Researcher: What surface of the target does the binder cover?

Modeller: The target is aspartate 1-decarboxylase, and the binder, a nanobody, lies across a helix bearing acidic and hydrophobic side chains and a neighbouring strand. All structures and binding outcomes here are computed predictions, with no assay behind them.

Researcher: The target sequence is: MKLHIFKSKIHRATVTNADLYYEGSITIDMDLVDLAGMMPNEKVQVVNNNNGARFETYIIRGKRGSGTIQLNGAAARLASIGDEIIIITYAEMEPEEAKDYKPTVVLVDKKNRPKKIFQLGEETTPEEAPSLEQRN

The starting nanobody, numbered sequentially along its chain, is: EVQLLESGGGEVQPGGSLRLSCAASGFTFSDAILHWYRQAPGKQREWVSTILPGGRTVYAESVKGRFTISRDNAKNTLYLQMSSLRAEDTAVYYCARDRIRYNPPLVWGQGTLVTVKP

Modelled complex:
Amino acid sequence: MKLHIFKSKIHRATVTNADLYYEGSITIDMDLVDLAGMMPNEKVQVVNNNNGARFETYIIRGKRGSGTIQLNGAAARLASIGDEIIIITYAEMEPEEAKDYKPTVVLVDKKNRPKKIFQLGEETTPEEAPSLEQRN
Amino acid sequence: EVQLLESGGGEVQPGGSLRLSCAASGFTFSDAILHWYRQAPGKQREWVSTILPGGRTVYAESVKGRFTISRDNAKNTLYLQMSSLRAEDTAVYYCARDRIRYNPPLVWGQGTLVTVKP
């Protein structure tokens, strides 16, 4: 039986644009996509810290080094420019593989430049999620 | 089998410079995302810098402007040029390769010690 396991996230990113008239997707600077171990067309969950919205979409390529995080199509209705979001991927894993799996976190600044890159369980700062991993 | 071997650490005075090297084998070096991390005594390991396959570089704020990450694909070697070293840069420095496949976790070297003496 496969579980859906937290794979990686781009944490506390800032929405830089919203384009209602483009096909439903999220445009992400490809440097961030690479750093987070994501890929174009990959399904992502987006959580908006400003309004509480949670939704799913897929990645399309953004210009490298641009810091672009743009919501397209209907997703553009779920965030405003300047909103802080979390972009999360999951992977299907057997429990045995999941036991030792360590998700990647790319923490970004307000311009969506990498600030910290770490795997949970390789603790560099105290956060809520690492305490659960440390107890197992 | 993936292997990473750091070298170039040593003692240096504040304001000094060192170049760290990381010899890599067992994977396609030119396609890899490569990192430097460091761990000071009694502290948690922290991210220092990353270089992407296309040559783009990113740095932690604490080292920006002082450290330069680079790679030589012909020699399968990752570098960290450190300058304007400070006492707080004293740490064991590790090179690391990102997980290209969905399994296993980040691969680490054994580390090289950098000591900045007052």
């Amino acid at each position: 039986m496969k579980l859906h396991i937290f794979k990686s996230k781009i944490h506390r990113a800032t929405v830089t644009n919203a384009d209602l008239y483009y096909e439903g997707s999220i445009t992400i600077d490809m440097d961030l996509v690479d750093l987070a171990g994501m890929m174009p067309n990959e399904k992502v969950q987006v959580v908006n810290n400003n309004n509480g919205a949670r939704f799913e979409t897929y990645i399309i390529r953004g210009k490298r080094g641009s810091g672009t995080i743009q919501l397209n199509g209907a997703a553009a209705r779920l965030a405003s420019i300047g909103d802080e979001i979390i972009i999360i991927t999951y992977a299907e894993m057997e429990p045995e593989e999941a036991k030792d799996y360590k998700p990647t976190v790319v923490l970004v600044d307000k311009k969506n430049r990498p600030k910290k890159i770490f795997q949970l369980g390789e603790e560099t700062t105290p956060e809520e999620a690492p305490s659960l991993e440390q107890r197992n | 089998e993936v292997q990473l071997l750091e070298s170039g650490g040593g003692e240096v005075q504040p304001g000094g410079s060192l170049r760290l090297s990381c010899a890599a084998s067992g994977f396609t070096f030119s396609d890899a995302i490569l990192h430097w991390y460091r761990q000071a005594p009694g502290k948690q390991r922290e991210w220092v810098s990353t270089i992407l396959p296309g040559g783009r570089t990113v740095y932690a704020e604490s080292v920006k402007g002082r450290f330069t990450i680079s790679r030589d694909n012909a020699k399968n070697t990752l570098y960290l040029q450190m300058s304007s070293l400070r006492a707080e840069d004293t740490a064991v420095y590790y090179c690391a390769r990102d997980r290209i496949r969905y399994n296993p976790p980040l691969v680490w070297g054994q580390g090289t010690l950098v000591t900045v003496k007052p």

Binder Ile33, in CDR1, rests against target Asp34. Is binding preserved, improved or reduced following I33F?

Modeller: Reduced, by prediction. Phenylalanine still meets Asp34, but the pose shifts, and binder Leu52 leaves target Asp31 and Leu35 for Asp34. The ring may be too bulky to sit comfortably against the helix.

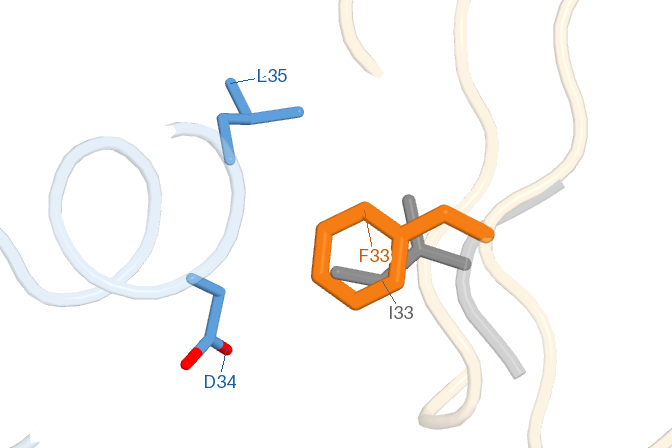
I33F is shown with the old side chain in gray, the new one in orange, and target Asp34 and Leu35 in blue. Each close-up shows one of several predicted models, with close polar atoms joined by dashes; some don't hold up in repeat predictions, and the text doesn't count them.

Researcher: Binder Arg56, in CDR2, forms a salt bridge with target Asp31. How does R56L compare with the best design so far?

Modeller: It falls short in predicted affinity. Leucine finds no lasting partner, and binder Thr50 trades target Leu35 for Ile117. Losing the polar contact with Asp31 is the likely cost.

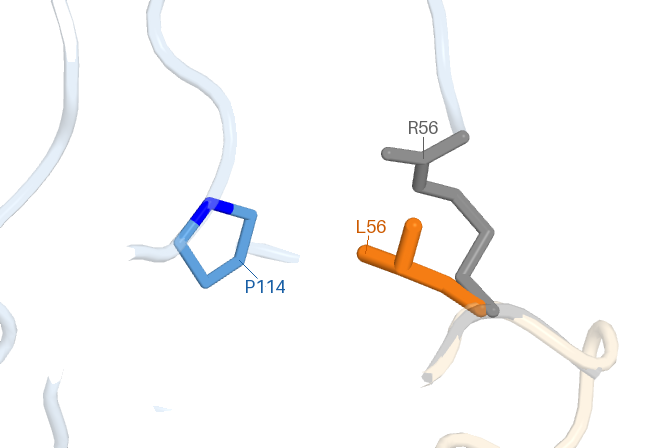
R56L is shown near target Pro114, with the old binder laid onto the new pose.

Researcher: Binder Leu106, in CDR3, lies against target Gln119. Where does L106H land?

Modeller: On par in the predictions, so leucine stays. Histidine only grazes Gln119, while binder Pro104 picks up that contact and binder Leu52 loses target Leu35. These changes may roughly cancel.

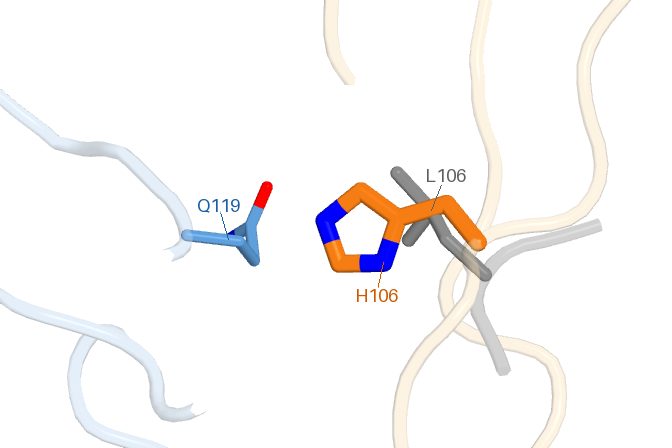
L106H is shown beside target Gln119.

Researcher: Binder Leu52, in CDR2, touches target Asp31 and Leu35. Evaluate L52R: better binder, worse binder or equivalent?

Modeller: A far worse binder, as modelled. No reliable pose emerges, so there are no contacts to interpret. Despite the nearby acid, a long, charged side chain probably fits poorly against hydrophobic Leu35.

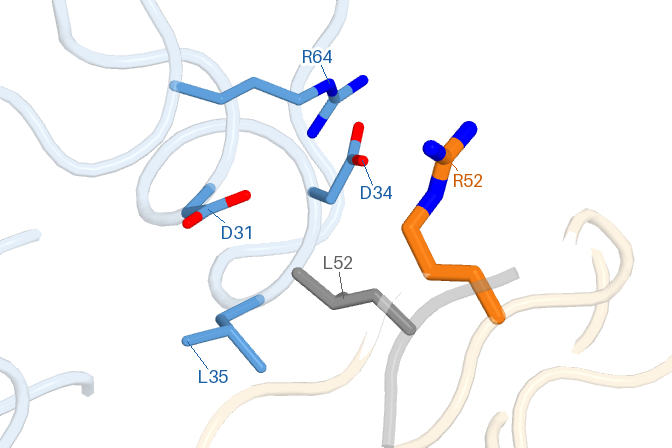
L52R is shown with target Asp31, Asp34, Leu35 and Arg64.

Researcher: What happens to binding with I33E, which replaces the binder isoleucine touching target Asp34?

Modeller: Predicted binding is sharply reduced, and the nanobody cannot be placed with confidence. Glutamate would bring a negative charge next to Asp34, so repulsion is a plausible cause.

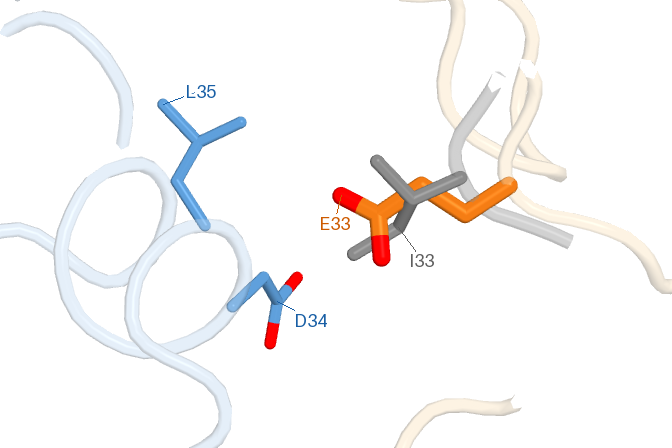
I33E is shown with target Asp34 and Leu35.

Researcher: How does L52H compare, with histidine where the binder's leucine meets target Asp31 and Leu35?

Modeller: Its computed affinity falls far short, again without a dependable pose. A rigid, polar ring is presumably a poor substitute for leucine's compact hydrocarbon.

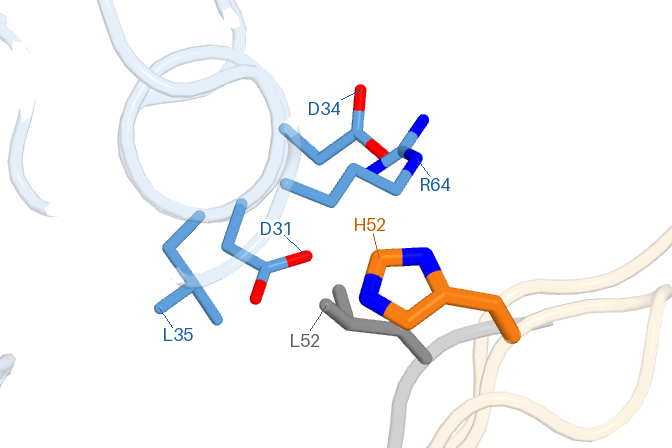
L52H is shown among target Asp31, Asp34, Leu35 and Arg64.

Researcher: Binder Tyr102, in CDR3, has no consistent target contact. Where does Y102I land?

Modeller: Level in predicted binding, and it is not kept. Isoleucine brushes target Lys7, Ala91, Met93 and Tyr101, apparently too lightly to matter.

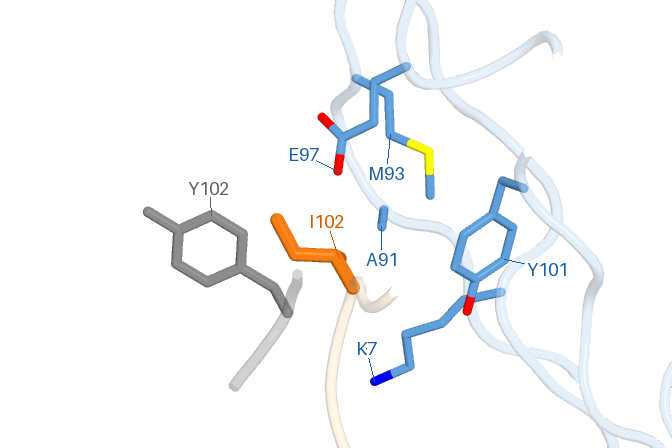
Y102I is shown with target Lys7, Ala91, Met93, Glu97 and Tyr101.

Researcher: Binder Asp98, also in CDR3, likewise lacks a stable partner on the target. Is D98M better, worse or equivalent?

Modeller: A better binder by prediction, and it becomes the best design so far. Methionine reaches target Leu35. The pose shifts, binder Ile33 also meets Leu35, and binder Asn103 hydrogen-bonds to target Gln119. Replacing a charge with a flexible, nonpolar chain probably helps cover the helix's hydrophobic patch.

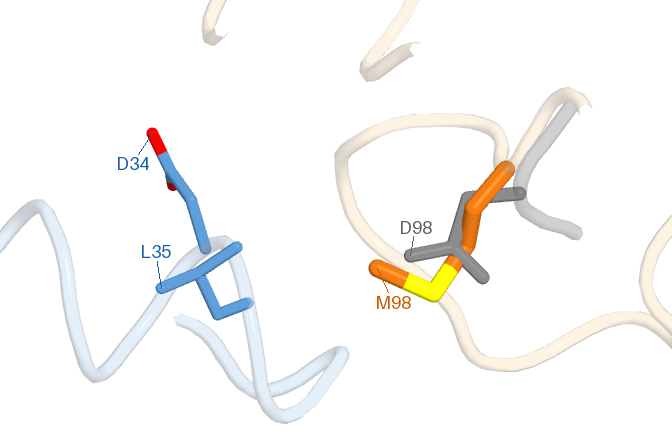
D98M is shown beside target Asp34 and Leu35.

Researcher: With D98M in place, binder Arg56 keeps its salt bridge to target Asp31, leans on target Arg64 and hydrogen-bonds to that residue's backbone. Does R56S preserve, improve or reduce binding?

Modeller: Predicted binding is preserved. Serine hydrogen-bonds to Asp31, although the new contacts of binder Ile33 and Asn103 disappear. The salt bridge seems dispensable when another polar contact replaces it.

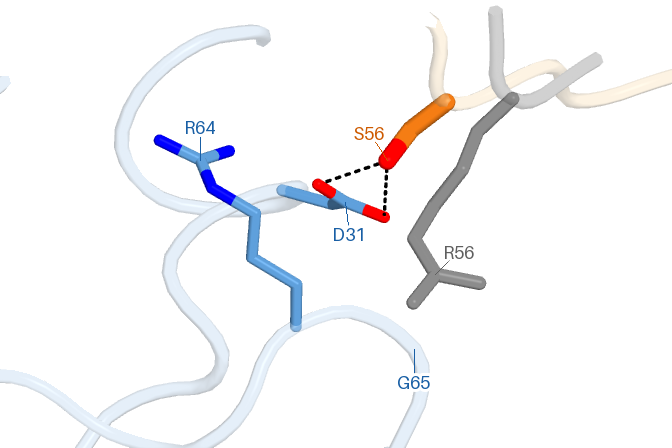
R56S is shown with target Asp31, Arg64 and Gly65.

Researcher: How does R56Q compare, replacing the same arginine at target Asp31 and Arg64?

Modeller: It closely matches the best design so far in modelled affinity, so arginine stays. Glutamine rests on Asp31 in a shifted pose, with the same losses elsewhere as serine. Both keep in touch with Asp31, which may explain why they are tolerated where leucine, in the earlier design, is not.

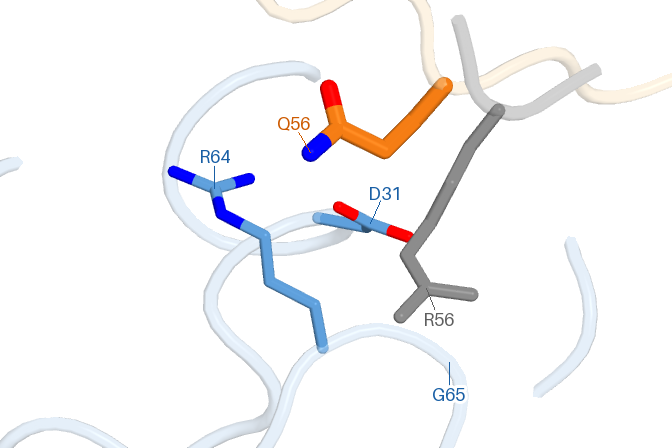
R56Q is shown near target Asp31, Arg64 and Gly65.

Researcher: Binder Leu106 now touches target Gln119 and also forms a backbone hydrogen bond to it. Where does L106H land in this setting?

Modeller: On par again, as computed, and it is not carried forward. Histidine lies against Gln119 as the pose moves. Binder Ile33 loses target Leu35, and binder Asn103 loses its hydrogen bonds to target Thr104 and Gln119. The contacts do not explain why this costs so little.

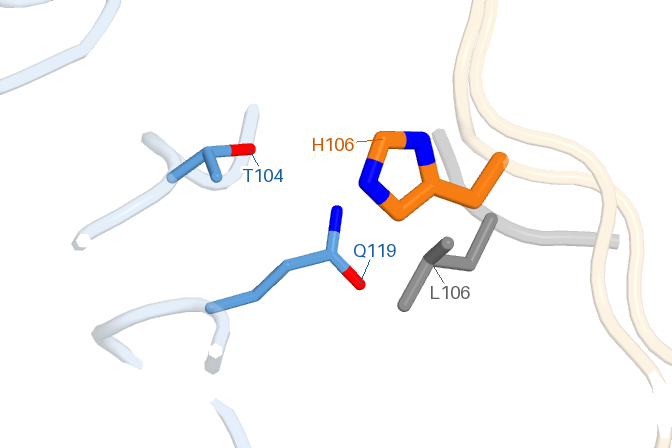
L106H is shown with target Thr104 and Gln119.

Researcher: Evaluate L52Q, at the binder leucine that still meets target Asp31 and Leu35.

Modeller: A worse binder, the predictions say. Glutamine keeps both contacts, but the pose shifts and binder Asn103 loses its bond to target Gln119. Together with arginine and histidine, this suggests that the position needs a nonpolar side chain.

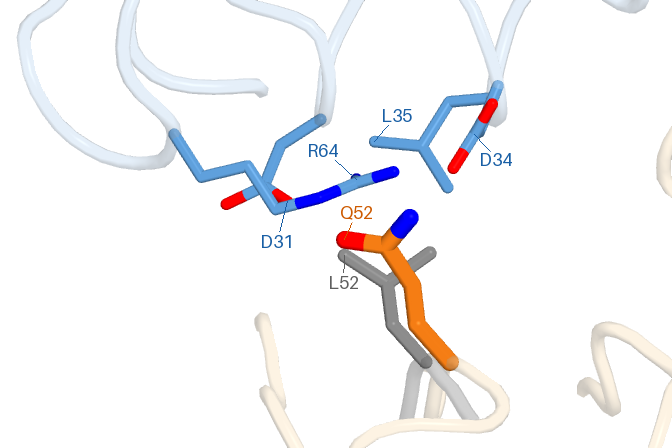
L52Q is shown with target Asp31, Asp34, Leu35 and Arg64.

Researcher: Binder Pro105, in CDR3, only skims target Gln119. Is binding preserved, improved or reduced following P105Y?

Modeller: Improved, by prediction, so P105Y joins D98M. Tyrosine lies against target Tyr101 and Lys102 and hydrogen-bonds to the backbone of target Asp100. In the shifted pose, binder Tyr102 and Pro104 engage target Lys7, while binder Asn103 releases target Thr104. Binder Val58 takes over from Ile33 and Leu52 on target Leu35. The large ring probably helps by reaching surface that proline cannot.

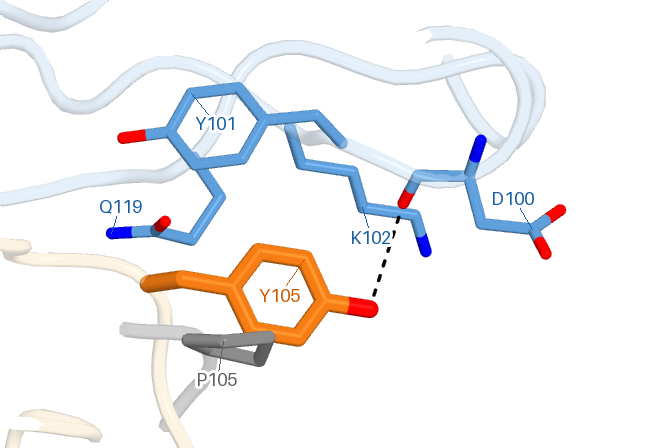
P105Y is shown with target Asp100, Tyr101, Lys102 and Gln119.

Researcher: Binder Pro104 now nestles among target Lys7, Ala36, Gly37 and Thr104, with a backbone hydrogen bond to that threonine. How does P104E compare?

Modeller: It falls far short in expected affinity. Glutamate retains only Gly37. Binder Tyr102 and Asn103 lose their hydrogen bonds to target Lys7 and Tyr101, and binder Leu52 replaces Val58 on target Leu35. Proline likely both fills this niche and holds the loop in shape.

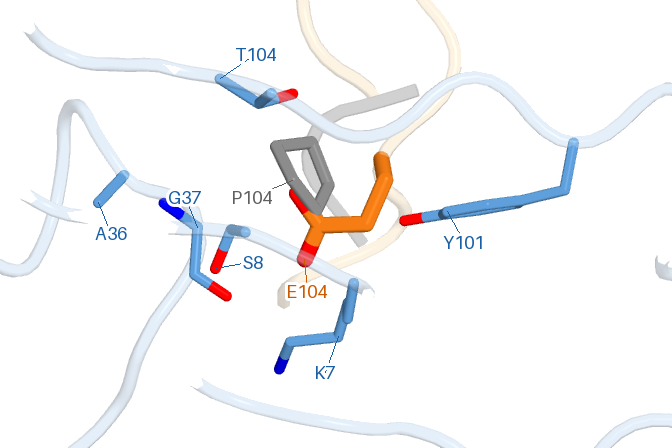
P104E is shown among target Lys7, Ala36, Gly37, Tyr101 and Thr104.

Researcher: Binder Tyr102 now rests on target Met39, and its backbone hydrogen-bonds to target Lys7. Where does Y102R land?

Modeller: Below the best design so far in predicted binding. Arginine holds no lasting contact, and binder Val58, Asn103 and Tyr105 lose target Leu35, Tyr101 and Lys102, respectively. A charged chain probably suits Met39 less well than a ring does. The neutral result for isoleucine comes from a design in which this tyrosine is not yet engaged.

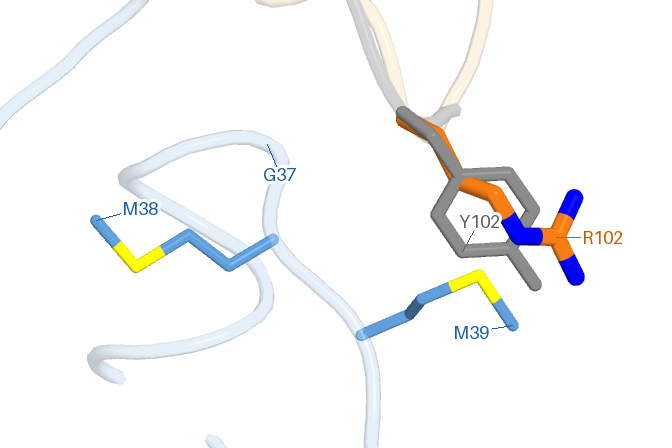
Y102R is shown beside target Gly37, Met38 and Met39.

Researcher: Binder Arg99, in CDR3, makes glancing contact with target Glu97. Is R99N better, worse or equivalent?

Modeller: Equivalent, as modelled, so arginine remains. Asparagine has no regular partner, and binder Asn103 and Tyr105 lose target Tyr101 and Lys102, respectively. The opposite charges seem too loosely paired to contribute much.

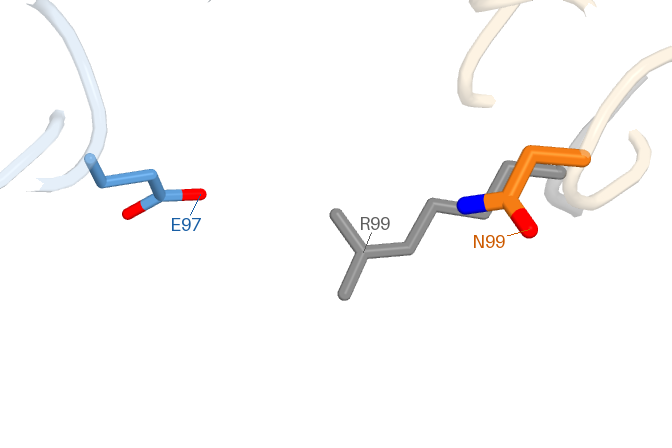
R99N is shown near target Glu97.

Researcher: Binder Val58, in CDR2, touches target Leu35. What does V58F do to binding?

Modeller: Predicted binding improves, and the substitution is kept. Phenylalanine spans target Asp31, Leu35 and Pro114, and binder Met98 gains target Gly37. The ring appears to fill the space between the helix and Pro114 more fully than valine.

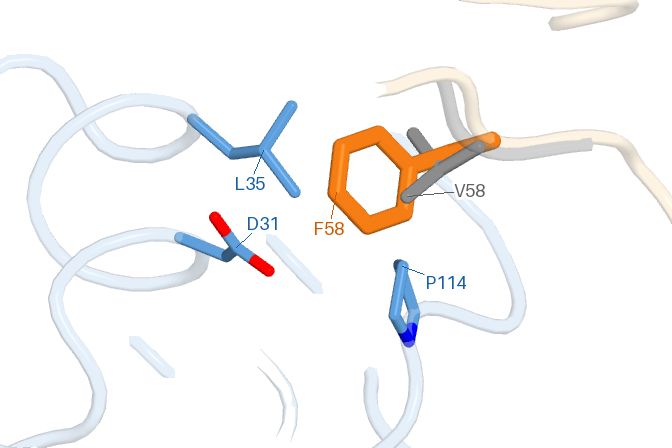
V58F is shown with target Asp31, Leu35 and Pro114.

Researcher: Binder Pro104 still contacts target Lys7, Ala36, Gly37 and Thr104. How does P104Q compare?

Modeller: It falls short in computed affinity. Glutamine touches target Lys7 and Tyr101 and hydrogen-bonds to Thr104 and the Gly37 backbone. The pose shifts, and although binder Leu52 regains target Leu35, binder Met98 loses Gly37 and binder Tyr102 and Asn103 lose their bonds to Lys7 and Tyr101. The new hydrogen bonds apparently cannot make up for proline's shaping of the loop.

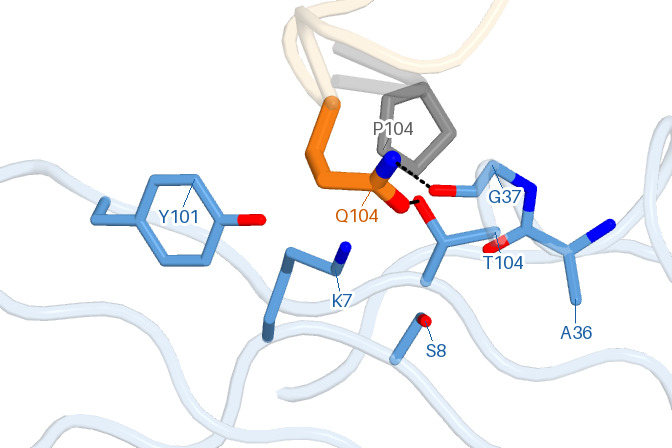
P104Q is shown among target Lys7, Ala36, Gly37, Tyr101 and Thr104.

Researcher: Which variant is best overall?

Modeller: D98M+P105Y+V58F, which is predicted to bind far better than the start and has a confidently modelled interface. Its sequence is: EVQLLESGGGEVQPGGSLRLSCAASGFTFSDAILHWYRQAPGKQREWVSTILPGGRTFYAESVKGRFTISRDNAKNTLYLQMSSLRAEDTAVYYCARMRIRYNPYLVWGQGTLVTVKP

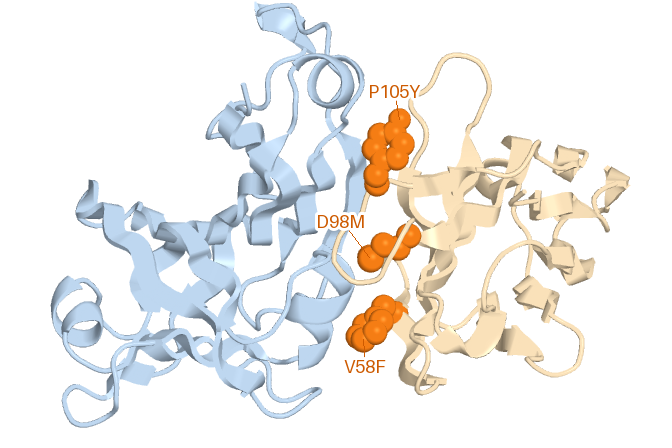
The final complex is shown with the target in pale blue, the binder in pale orange, and the side chains that differ from the start as orange spheres.

Researcher: What does this target want from a binder?

Modeller: The predictions favor nonpolar cover on and around the target helix carrying Asp31, Asp34 and Leu35. That means isoleucine at binder position 33, leucine at 52, phenylalanine at 58 and methionine at 98. Polar partners meet the acids: binder position 56 can reach Asp31 with arginine, serine or glutamine, and binder Arg101 forms a salt bridge with Asp34. The binder's framework Tyr37 and Trp47 hold the target stretch from Pro114 to Ile117, though no variant tests them or Arg101.

In CDR3, the predictions favor binder Pro104 flanked by tyrosines, with Tyr102 on target Met39 and Tyr105 on target Tyr101 and Lys102. Binder positions 99 and 106 tolerate the substitutions tried. The choices expected to weaken binding are an acid or a bulky ring at 33, polar or charged side chains at 52, leucine at 56, arginine at 102, and flexible polar chains in place of Pro104.